# Shaping an Antibody Interface on ThiS

A phenylalanine sits just ahead of the glycine-rich tail of the sulfur carrier protein ThiS from Eubacteriales. Its ring marks the site addressed here by an antibody Fv.

Target sequence: MFVNGVLHTLEEPVSLKSFLEREGYNLTKIATEMDGQIVSKSLYENTIIYDSTQLEVVSFVGGG

Starting Fv: VH: EVQLVQSGAEVKKPGESLKISCRGSGYTDDDNIIGWVRQMPGKGLEWMGIILVNLEGGRYSPSFQGQVTISADKSINTAYLQWSSLKASDTAMYYCARPPQISWNPEGRRVYWGQGTLVTVSS VL: DIQMTQSPSSLSASVGDRVTITCRASQSVYKYLNWYQQKPGKTPKLLIYAADNLESGVPSRFSGSGSGTDFTLTISSLQPEDFATYYCQQSKSFVSISFGQGTKVEIK

Modelled complex:
């Protein structure tokens, strides 16, 4: 799979939430695009990603 | 229903400041993303940047970085586009747009455009 | 930044003609390319998303094809209401969007 254009090997399908937490993202400060579609935070737990998935994860630094 | 309502047309002189707005309604998603698009008279569409209204944080196109300020007021679900000193070359139509996103609300899976705000800057 | 180049910049065609507009990306955008129609004084209207998916309510005479760097919008039988400017837009990343310069379609 790819995360921000960088190759990342995913050994097994996981939830988007679990993946982002495992990679150390602050979920309250990010937005995520999966395979060209923005995914709402409320769906992170119910969204499954695969080794074929392309992610763009954008962090928004505090204060605005 | 999802709506993006922009502030009214503006006629300004060079050197004046301006803040135009885009207010969203009809969606309750936790990721409220608004993009800004410029269209100069007789020209094409240009992406300026985006903002996550709920985080009040954004990203700019390199061509617009330092040229405008994109901001938000999450309490009224409103995004802003702001100039500290307008130039005649800022004369354009400005659109806000909400990109499609996957959410519990199926209405959020469509793209939405504001009606546009015409900004005219002339001496 | 990904630059999008459309061809032609303008064209004139008769009602009933097959019209083809091309879009080239400076690097691969995979299938994350949209086509918009804009009529004078109106907001842009999404026609095609993800290279080849027809947006709901768009007539079936519109179609899209391509992947990677080369994309095509086709109007199989041009109608008078198709007089407009057409834009391709890459959406590989929602924080790095770009549009083609547009193709103006005029009816003879």
């Amino acid at each position: 799979m790819f995360v921000n254009g960088v190759l990342h090997t995913l050994e097994e399908p996981v939830s988007l939430k679990s993946f982002l937490e495992r990679e150390g993202y602050n979920l309250t400060k990010i937005a995520t695009e999966m395979d060209g579609q923005i995914v709402s935070k409320s769906l992170y737990e119910n969204t499954i990603i695969y080794d074929s998935t392309q992610l763009e994860v954008v962090s928004f630094v505090g204060g605005g | 229903e999802v709506q993006l309502v922009q502030s009214g047309a503006e006629v300004k002189k060079p050197g004046e400041s301006l803040k135009i707005s885009c207010r969203g309604s009809g969606y309750t998603d936790d990721d409220n993303i608004i993009g800004w698009v410029r269209q100069m008279p007789g020209k094409g569409l240009e992406w300026m940047g985006i903002i996550l209204v709920n985080l009040e944080g954004g990203r700019y196109s390199p061509s617009f970085q330092g040229q405008v300020t994109i901001s938000a007021d999450k309490s009224i679900n409103t995004a802003y586009l702001q100039w500290s000193s307008l130039k005649a070359s800022d004369t354009a139509m400005y659109y806000c747009a909400r990109p499609p996103q996957i959410s519990w609300n199926p209405e959020g899976r469509r793209v939405y455009w504001g009606q546009g705000t015409l900004v005219t800057v002339s001496s | 930044d990904i630059q999008m180049t459309q061809s032609p910049s303008s064209l004139s065609a008769s009602v009933g003609d097959r019209v083809t507009i091309t879009c080239r990306a400076s690097q691969s955008v995979y299938k994350y390319l949209n086509w918009y129609q804009q009529k004078p004084g109106k907001t842009p209207k999404l026609l095609i998303y993800a290279a080849d998916n027809l947006e709901s309510g768009v007539p079936s005479r519109f179609s899209g094809s391509g992947s990677g760097t080369d994309f095509t919008l086709t109007i199989s039988s041009l109608q008078p209401e198709d007089f407009a400017t057409y834009y391709c837009q890459q959406s590989k990343s929602f924080v790095s969007i770009s549009f083609g310069q547009g193709t103006k379609v005029e009816i003879k």

Binder residues carry the prefix H: or L: for the heavy or light chain, target residues carry none, and numbering is sequential along each chain. All structures and effects come from comparing computed models of the complex, not from measurement.

At the start, CDR-H2 surrounds that phenylalanine, Phe60. CDR-H3 runs along the loop containing Ile38 and Ser40, H:Asp31 forms a salt bridge with Lys41, and the light chain meets Glu33, Asp35 and Val58. Each variant is compared with its parent, the best design up to that point.

## 1. H:Gln101Val

The binder with H:Gln101Val is predicted to bind more avidly than the parent. In CDR-H3, glutamine rests against Ile38; valine keeps that contact and adds Ser40. A compact nonpolar group plausibly suits the isoleucine better than an amide does. Nearby, H:Asp31 gains a hydrogen bond to Ser40, while H:Asp30 loses its bonds to the backbone of Lys41 and Ser42. This variant becomes the parent.

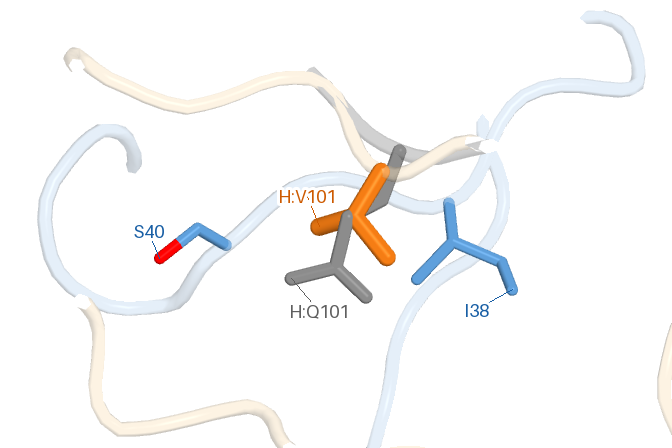
H:Gln101Val beside Ile38 and Ser40, with the old side chain gray, the new one orange and target residues blue. In every panel, a dashed line is a polar contact in that particular model; the text follows the consensus of the predictions, so the two can differ.

## 2. H:Gly57Phe + H:Gly58Trp

For this binder, H:Gly57Phe + H:Gly58Trp is predicted to hinder binding severely. Both CDR-H2 glycines only graze the target. The phenylalanine now meets Val58 and Phe60, and the tryptophan meets Gly63 and Gly64, but H:Asp31 loses its salt bridge and backbone hydrogen bond to Lys41. The added bulk may shift the antibody, sacrificing an anchor elsewhere. The parent stays.

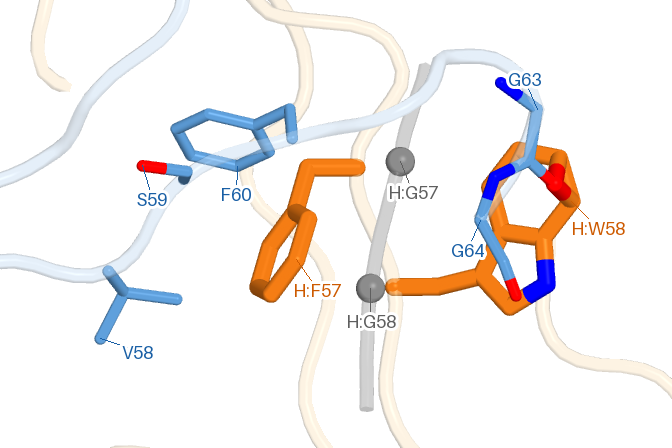
H:Gly57Phe + H:Gly58Trp with Val58, Phe60, Gly63 and Gly64.

## 3. H:Gly57Ser + L:Tyr32Gln

With H:Gly57Ser + L:Tyr32Gln, modelled engagement with the target remains about steady. Serine makes fuller contact with Phe60 than glycine does. In CDR-L1, glutamine still touches Gly36 but gives up the tyrosine's packing and backbone hydrogen bond at Asp35. Either the effects offset each other or both are small. Neither replacement is kept.

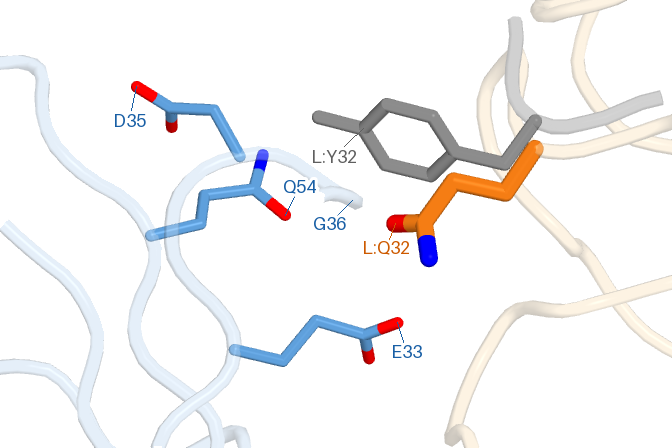
L:Tyr32Gln near Glu33, Asp35, Gly36 and Gln54.

## 4. H:Leu55His + H:Arg59Glu + L:Ser91Asn + L:Ser93Arg

The binder carrying these four replacements is expected to bind less avidly than the parent. In CDR-H2, histidine trades the leucine's packing against Lys29 and Phe60 for hydrogen bonds to Lys41 and the Thr28 backbone. Glutamate loses the arginine's bond to the Ser59 backbone. In CDR-L3, asparagine stays marginal, while the new arginine forms a salt bridge with Glu56. The polar gains apparently fail to cover the CDR-H2 losses, and the set is dropped.

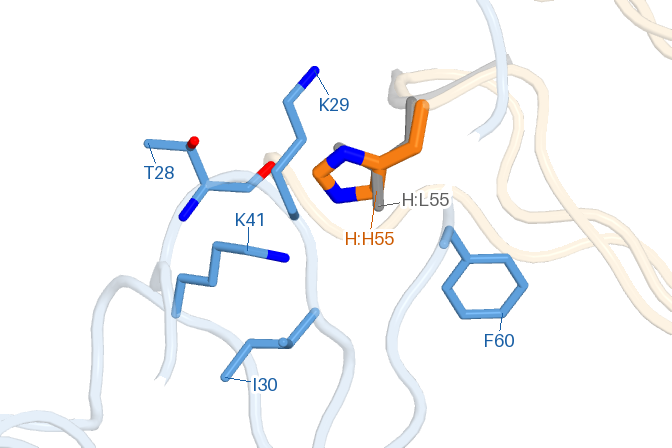
H:Leu55His among Thr28, Lys29, Lys41 and Phe60.

## 5. H:Leu52Phe + H:Arg59Tyr

The pair H:Leu52Phe + H:Arg59Tyr hinders predicted binding. Phenylalanine extends the leucine's Phe60 contact to Ala31 and Ile38, and tyrosine lies against Val58 and Phe60. However, the Ser59 backbone bond disappears, along with the H:Asp31 salt bridge and the contact between L:Val95 and Val58. Extra aromatic surface in CDR-H2 again seems to disturb interactions elsewhere. The parent is retained.

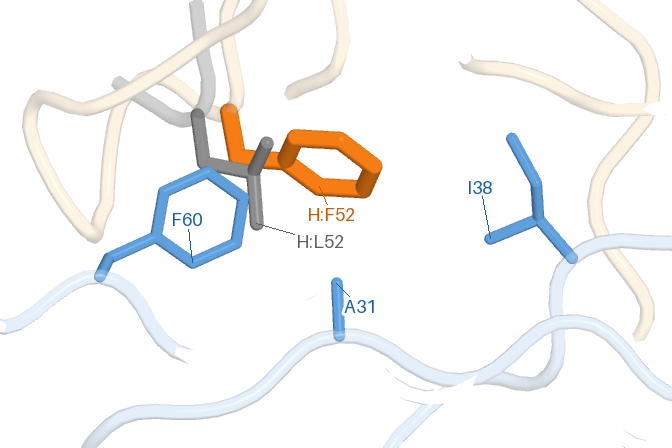
H:Leu52Phe facing Ala31, Ile38 and Phe60.

## 6. H:Glu56Ala + H:Gly57Glu

Engagement by the H:Glu56Ala + H:Gly57Glu variant is expected to hold roughly level. Position 56 in CDR-H2 loses its main-chain hydrogen bond with Gly64, while the new glutamate leans on Phe60, presumably through its methylene groups. L:Tyr32 also loses its bond to Asp35. Neither hydrogen bond appears essential. The pair is not adopted.

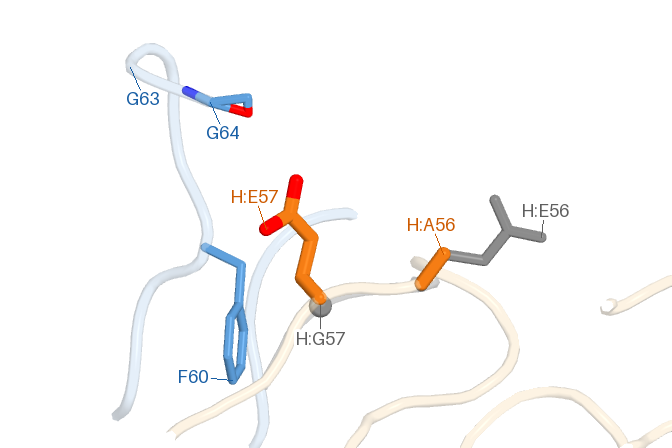
H:Glu56Ala + H:Gly57Glu near Phe60, Gly63 and Gly64.

## 7. H:Gly57Ala + H:Pro99Leu

The model indicates that H:Gly57Ala + H:Pro99Leu should bind more avidly than the parent. Alanine turns a glancing approach to Phe60 into a real contact with only a methyl group. In CDR-H3, leucine takes over the proline's contact with Ile38, although H:Ile102 loses touch with Val39. Both replacements plausibly improve the nonpolar fit, but their contributions cannot be separated. Both are carried forward.

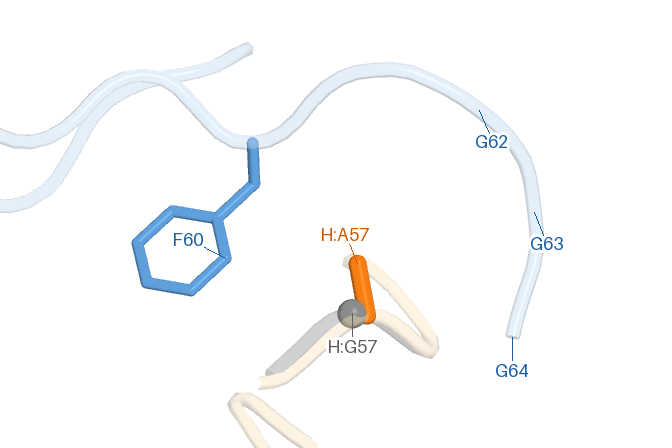
H:Gly57Ala beside Phe60, Gly62, Gly63 and Gly64.

## 8. H:Leu52Arg + H:Ile102Thr + L:Tyr32Arg + L:Ser93Thr

Together, these replacements are predicted to hinder binding greatly. In the parent, H:Leu52 contacts Phe60, H:Ile102 lies against Gln37 and pairs its backbone with Ile38 and Ser40, L:Tyr32 covers Asp35 and Gly36, and L:Ser93 skims Glu33. The variant yields no reliable bound arrangement, so its contacts cannot explain the result. Placing a charge against Phe60 is one suspect among several. The parent stands.

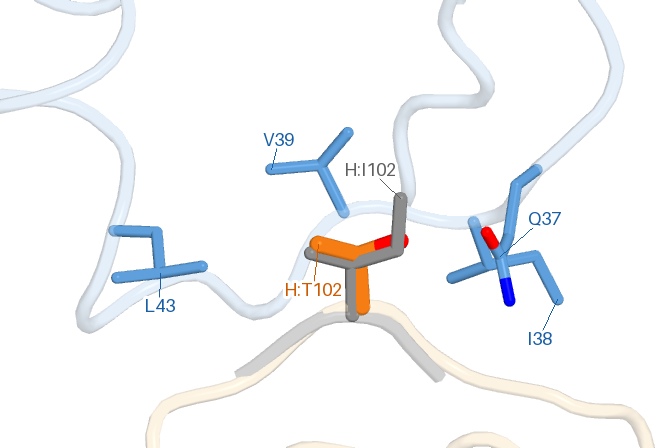
H:Ile102Thr with Gln37, Ile38, Val39 and Leu43.

## 9. H:Arg59Lys + H:Ile102Leu + H:Gly108Tyr + L:Phe94Met

This variant's predicted engagement with the target intensifies. Lysine preserves the Ser59 backbone bond, though not the arginine's contact with Phe60. Leucine keeps the main-chain pairing of CDR-H3 and moves its side-chain contact from Gln37 to Leu43, a more hydrophobic partner. Position 108, in the same loop, makes no lasting contact before or after.

In CDR-L3, methionine retains Ala31, Glu33, Ile38 and Val58, releases Phe60, and adds a hydrogen bond from its backbone to Glu33. Its flexibility may let the loop settle more closely. No single replacement can take the credit, and all four enter the parent.

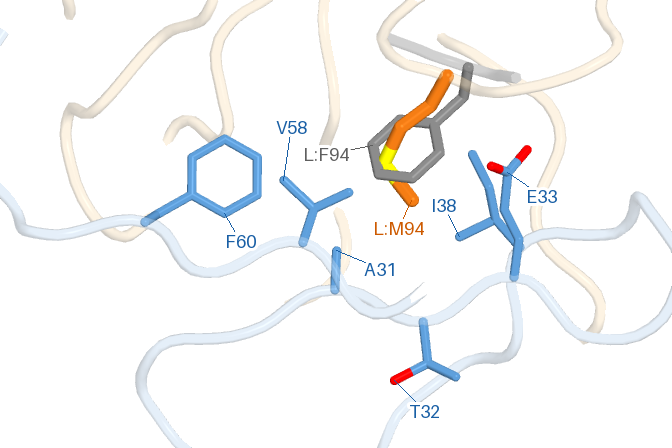
L:Phe94Met among Ala31, Glu33, Ile38, Val58 and Phe60.

## 10. H:Gly58Ser + H:Lys59Thr + L:Ser91Asn + L:Ser93Gln

The binder with this set is expected to bind far less avidly than the parent. Neither new CDR-H2 residue holds a contact, and the Ser59 bond is lost, probably because threonine is too short. In CDR-L3, asparagine remains peripheral and glutamine gains a hydrogen bond to Glu56. As in variant 2, replacing H:Gly58 accompanies a large decline, so the loop may need glycine's conformational freedom. The set is discarded.

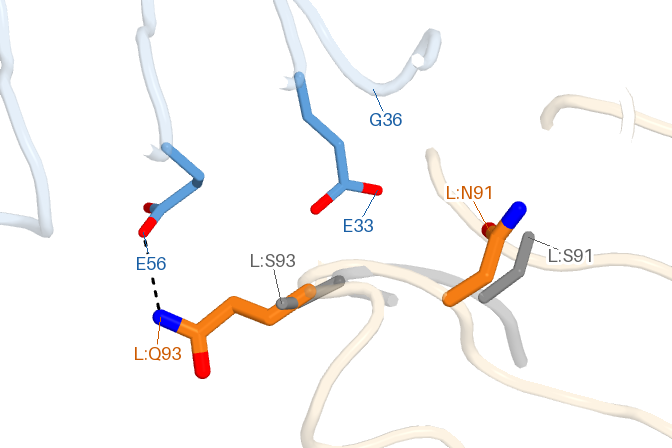
L:Ser91Asn + L:Ser93Gln near Glu33, Gly36 and Glu56.

## 11. H:Asp31Glu + H:Leu55Ser + L:Tyr30Thr + L:Ser93Gly

For this binder, the combination hinders modelled binding. In CDR-H1, the longer glutamate keeps the Lys41 salt bridge but loses the Ser40 hydrogen bond. Serine largely vacates the leucine's place against Thr28, Lys29 and Phe60, and threonine in CDR-L1 gives up a faint contact with Gln54. The glycine backbone bonds to Glu33, but L:Met94 stops doing so. The heavy-chain losses are the likelier cause. The parent is unchanged.

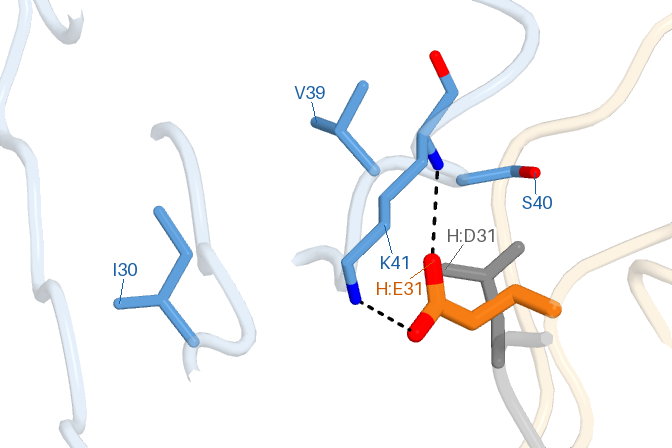
H:Asp31Glu beside Val39, Ser40 and Lys41.

## 12. H:Leu55Tyr

The H:Leu55Tyr variant's predicted engagement fades. Tyrosine keeps Lys29 and Phe60 but exchanges Thr28 for Gly62, and H:Asp31 gains packing against Lys41. These contacts alone do not explain the decline. Since histidine and serine also appear in poorer variants, this CDR-H2 position seems to prefer a medium-sized aliphatic side chain. Leucine stays.

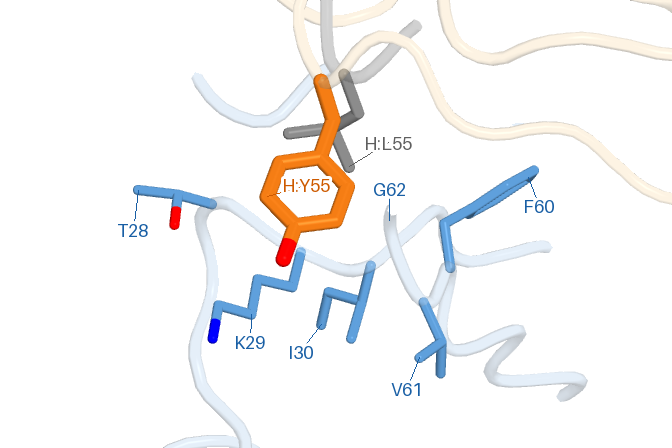
H:Leu55Tyr with Thr28, Lys29, Phe60 and Gly62.

## 13. H:Ile33Asn + H:Leu102Phe

The binder with H:Ile33Asn + H:Leu102Phe is predicted to bind much less avidly than the parent. In CDR-H1, asparagine scarcely reaches Ile38, which the isoleucine covers. Phenylalanine preserves the backbone pairing and Leu43 contact while adding Gln37. The visible loss is therefore the nonpolar cover on Ile38, although strain from the larger ring cannot be excluded. Neither replacement is retained.

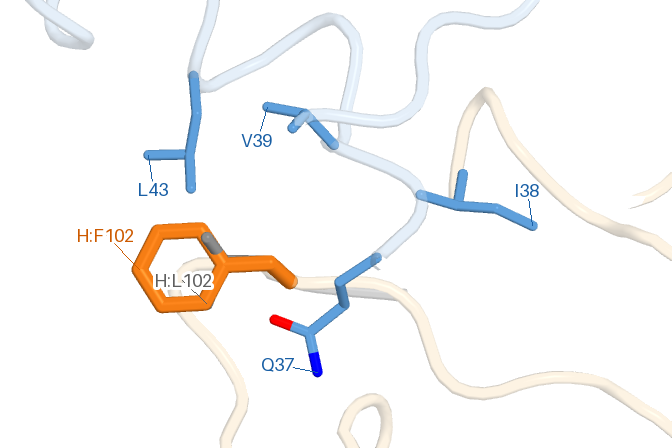
H:Leu102Phe beside Gln37, Ile38, Val39 and Leu43.

## 14. H:Ala57Tyr + H:Val101Phe

Introducing H:Ala57Tyr + H:Val101Phe is expected to hinder binding. Tyrosine reaches past Phe60 to Val61 and Gly62, hydrogen-bonding to the Val61 backbone. Phenylalanine touches Ile38 and Ser40 as valine does, but H:Ile33 loses its contact with Ile38. The ring may crowd out this neighbor, echoing the loss in variant 13. The parent remains.

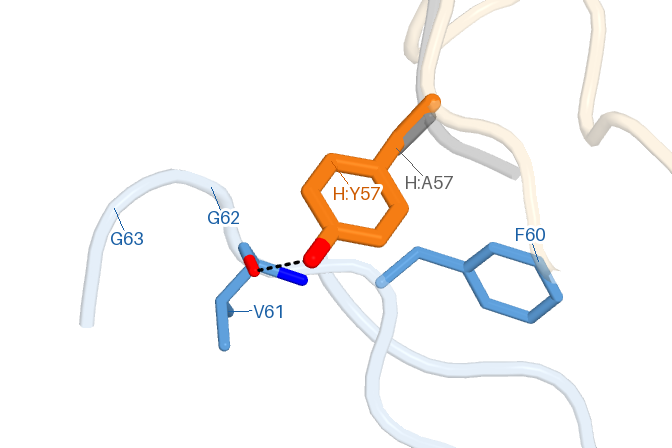
H:Ala57Tyr along Phe60, Val61, Gly62 and Gly63.

## 15. H:Leu102Val + L:Tyr32Leu

With H:Leu102Val + L:Tyr32Leu, computed engagement stays about the same. Valine maintains the backbone pairing and touches Gln37 instead of Leu43, while H:Trp104 loses Asn46. The light-chain leucine keeps Gly36 but releases Asp35, again without evident penalty. Position 102 thus appears to accept several aliphatic side chains. The pair is not carried forward.

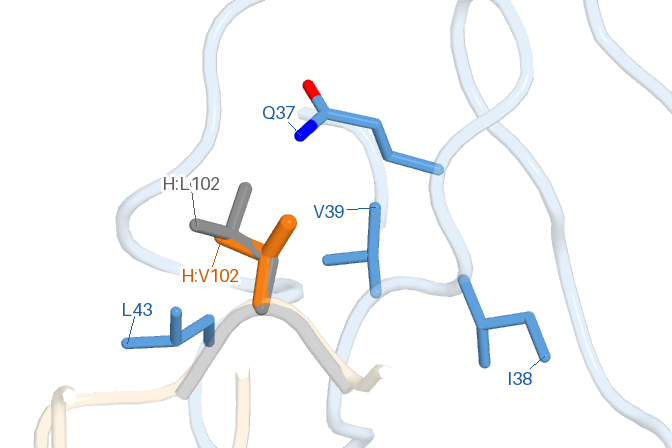
H:Leu102Val with Gln37, Ile38, Val39 and Leu43.

## The resulting design

The best design is variant 9, which carries H:Gly57Ala + H:Arg59Lys + H:Pro99Leu + H:Gln101Val + H:Ile102Leu + H:Gly108Tyr + L:Phe94Met. Its interface is confidently modelled, and its predicted binding is far better than that of the starting Fv.

Final Fv: VH: EVQLVQSGAEVKKPGESLKISCRGSGYTDDDNIIGWVRQMPGKGLEWMGIILVNLEAGKYSPSFQGQVTISADKSINTAYLQWSSLKASDTAMYYCARLPVLSWNPEYRRVYWGQGTLVTVSS VL: DIQMTQSPSSLSASVGDRVTITCRASQSVYKYLNWYQQKPGKTPKLLIYAADNLESGVPSRFSGSGSGTDFTLTISSLQPEDFATYYCQQSKSMVSISFGQGTKVEIK

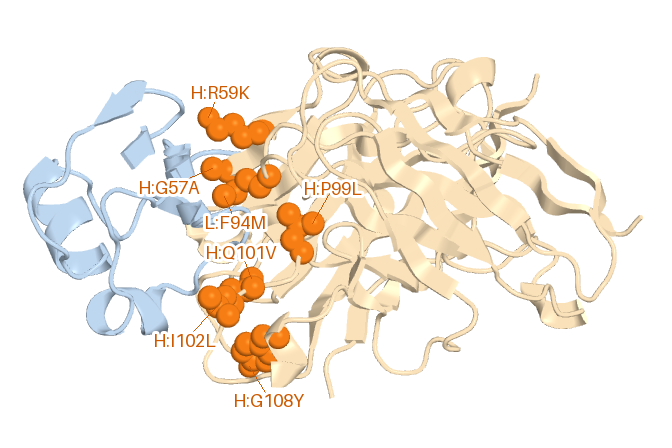
The final complex, with the target pale blue, the binder pale orange and side chains that differ from the start as orange spheres.

## What ThiS wants from a binder

The predictions favor aliphatic cover over two hydrophobic residues. Ile38 is enclosed by H:Ile33, H:Leu99, H:Val101 and L:Met94, while Phe60 is met by H:Ile50, H:Leu52, H:Leu55 and the small H:Ala57. Of the choices at these positions, H:Val101 over glutamine and H:Leu55 over tyrosine are supported by single replacements; the rest are inferred from combinations or contacts.

Around this core, the models favor aspartate at H:31 for Ser40 and Lys41, a long basic side chain at H:59 for the Ser59 backbone, and an aliphatic residue at H:102, whose main chain pairs with Ile38 and Ser40. H:Trp104 covers Leu43 and Asn46, though it is never varied. L:Tyr32 appears replaceable, and variants that reach Glu56 show no net gain.

The predictions argue against adding aromatic bulk to CDR-H2 or position H:101, replacing H:Gly58, and putting polar residues in place of the hydrophobic ones at H:33, H:52 and H:55. On this surface, they favor a close fit that preserves the existing anchors over a larger side chain that merely touches more of the target.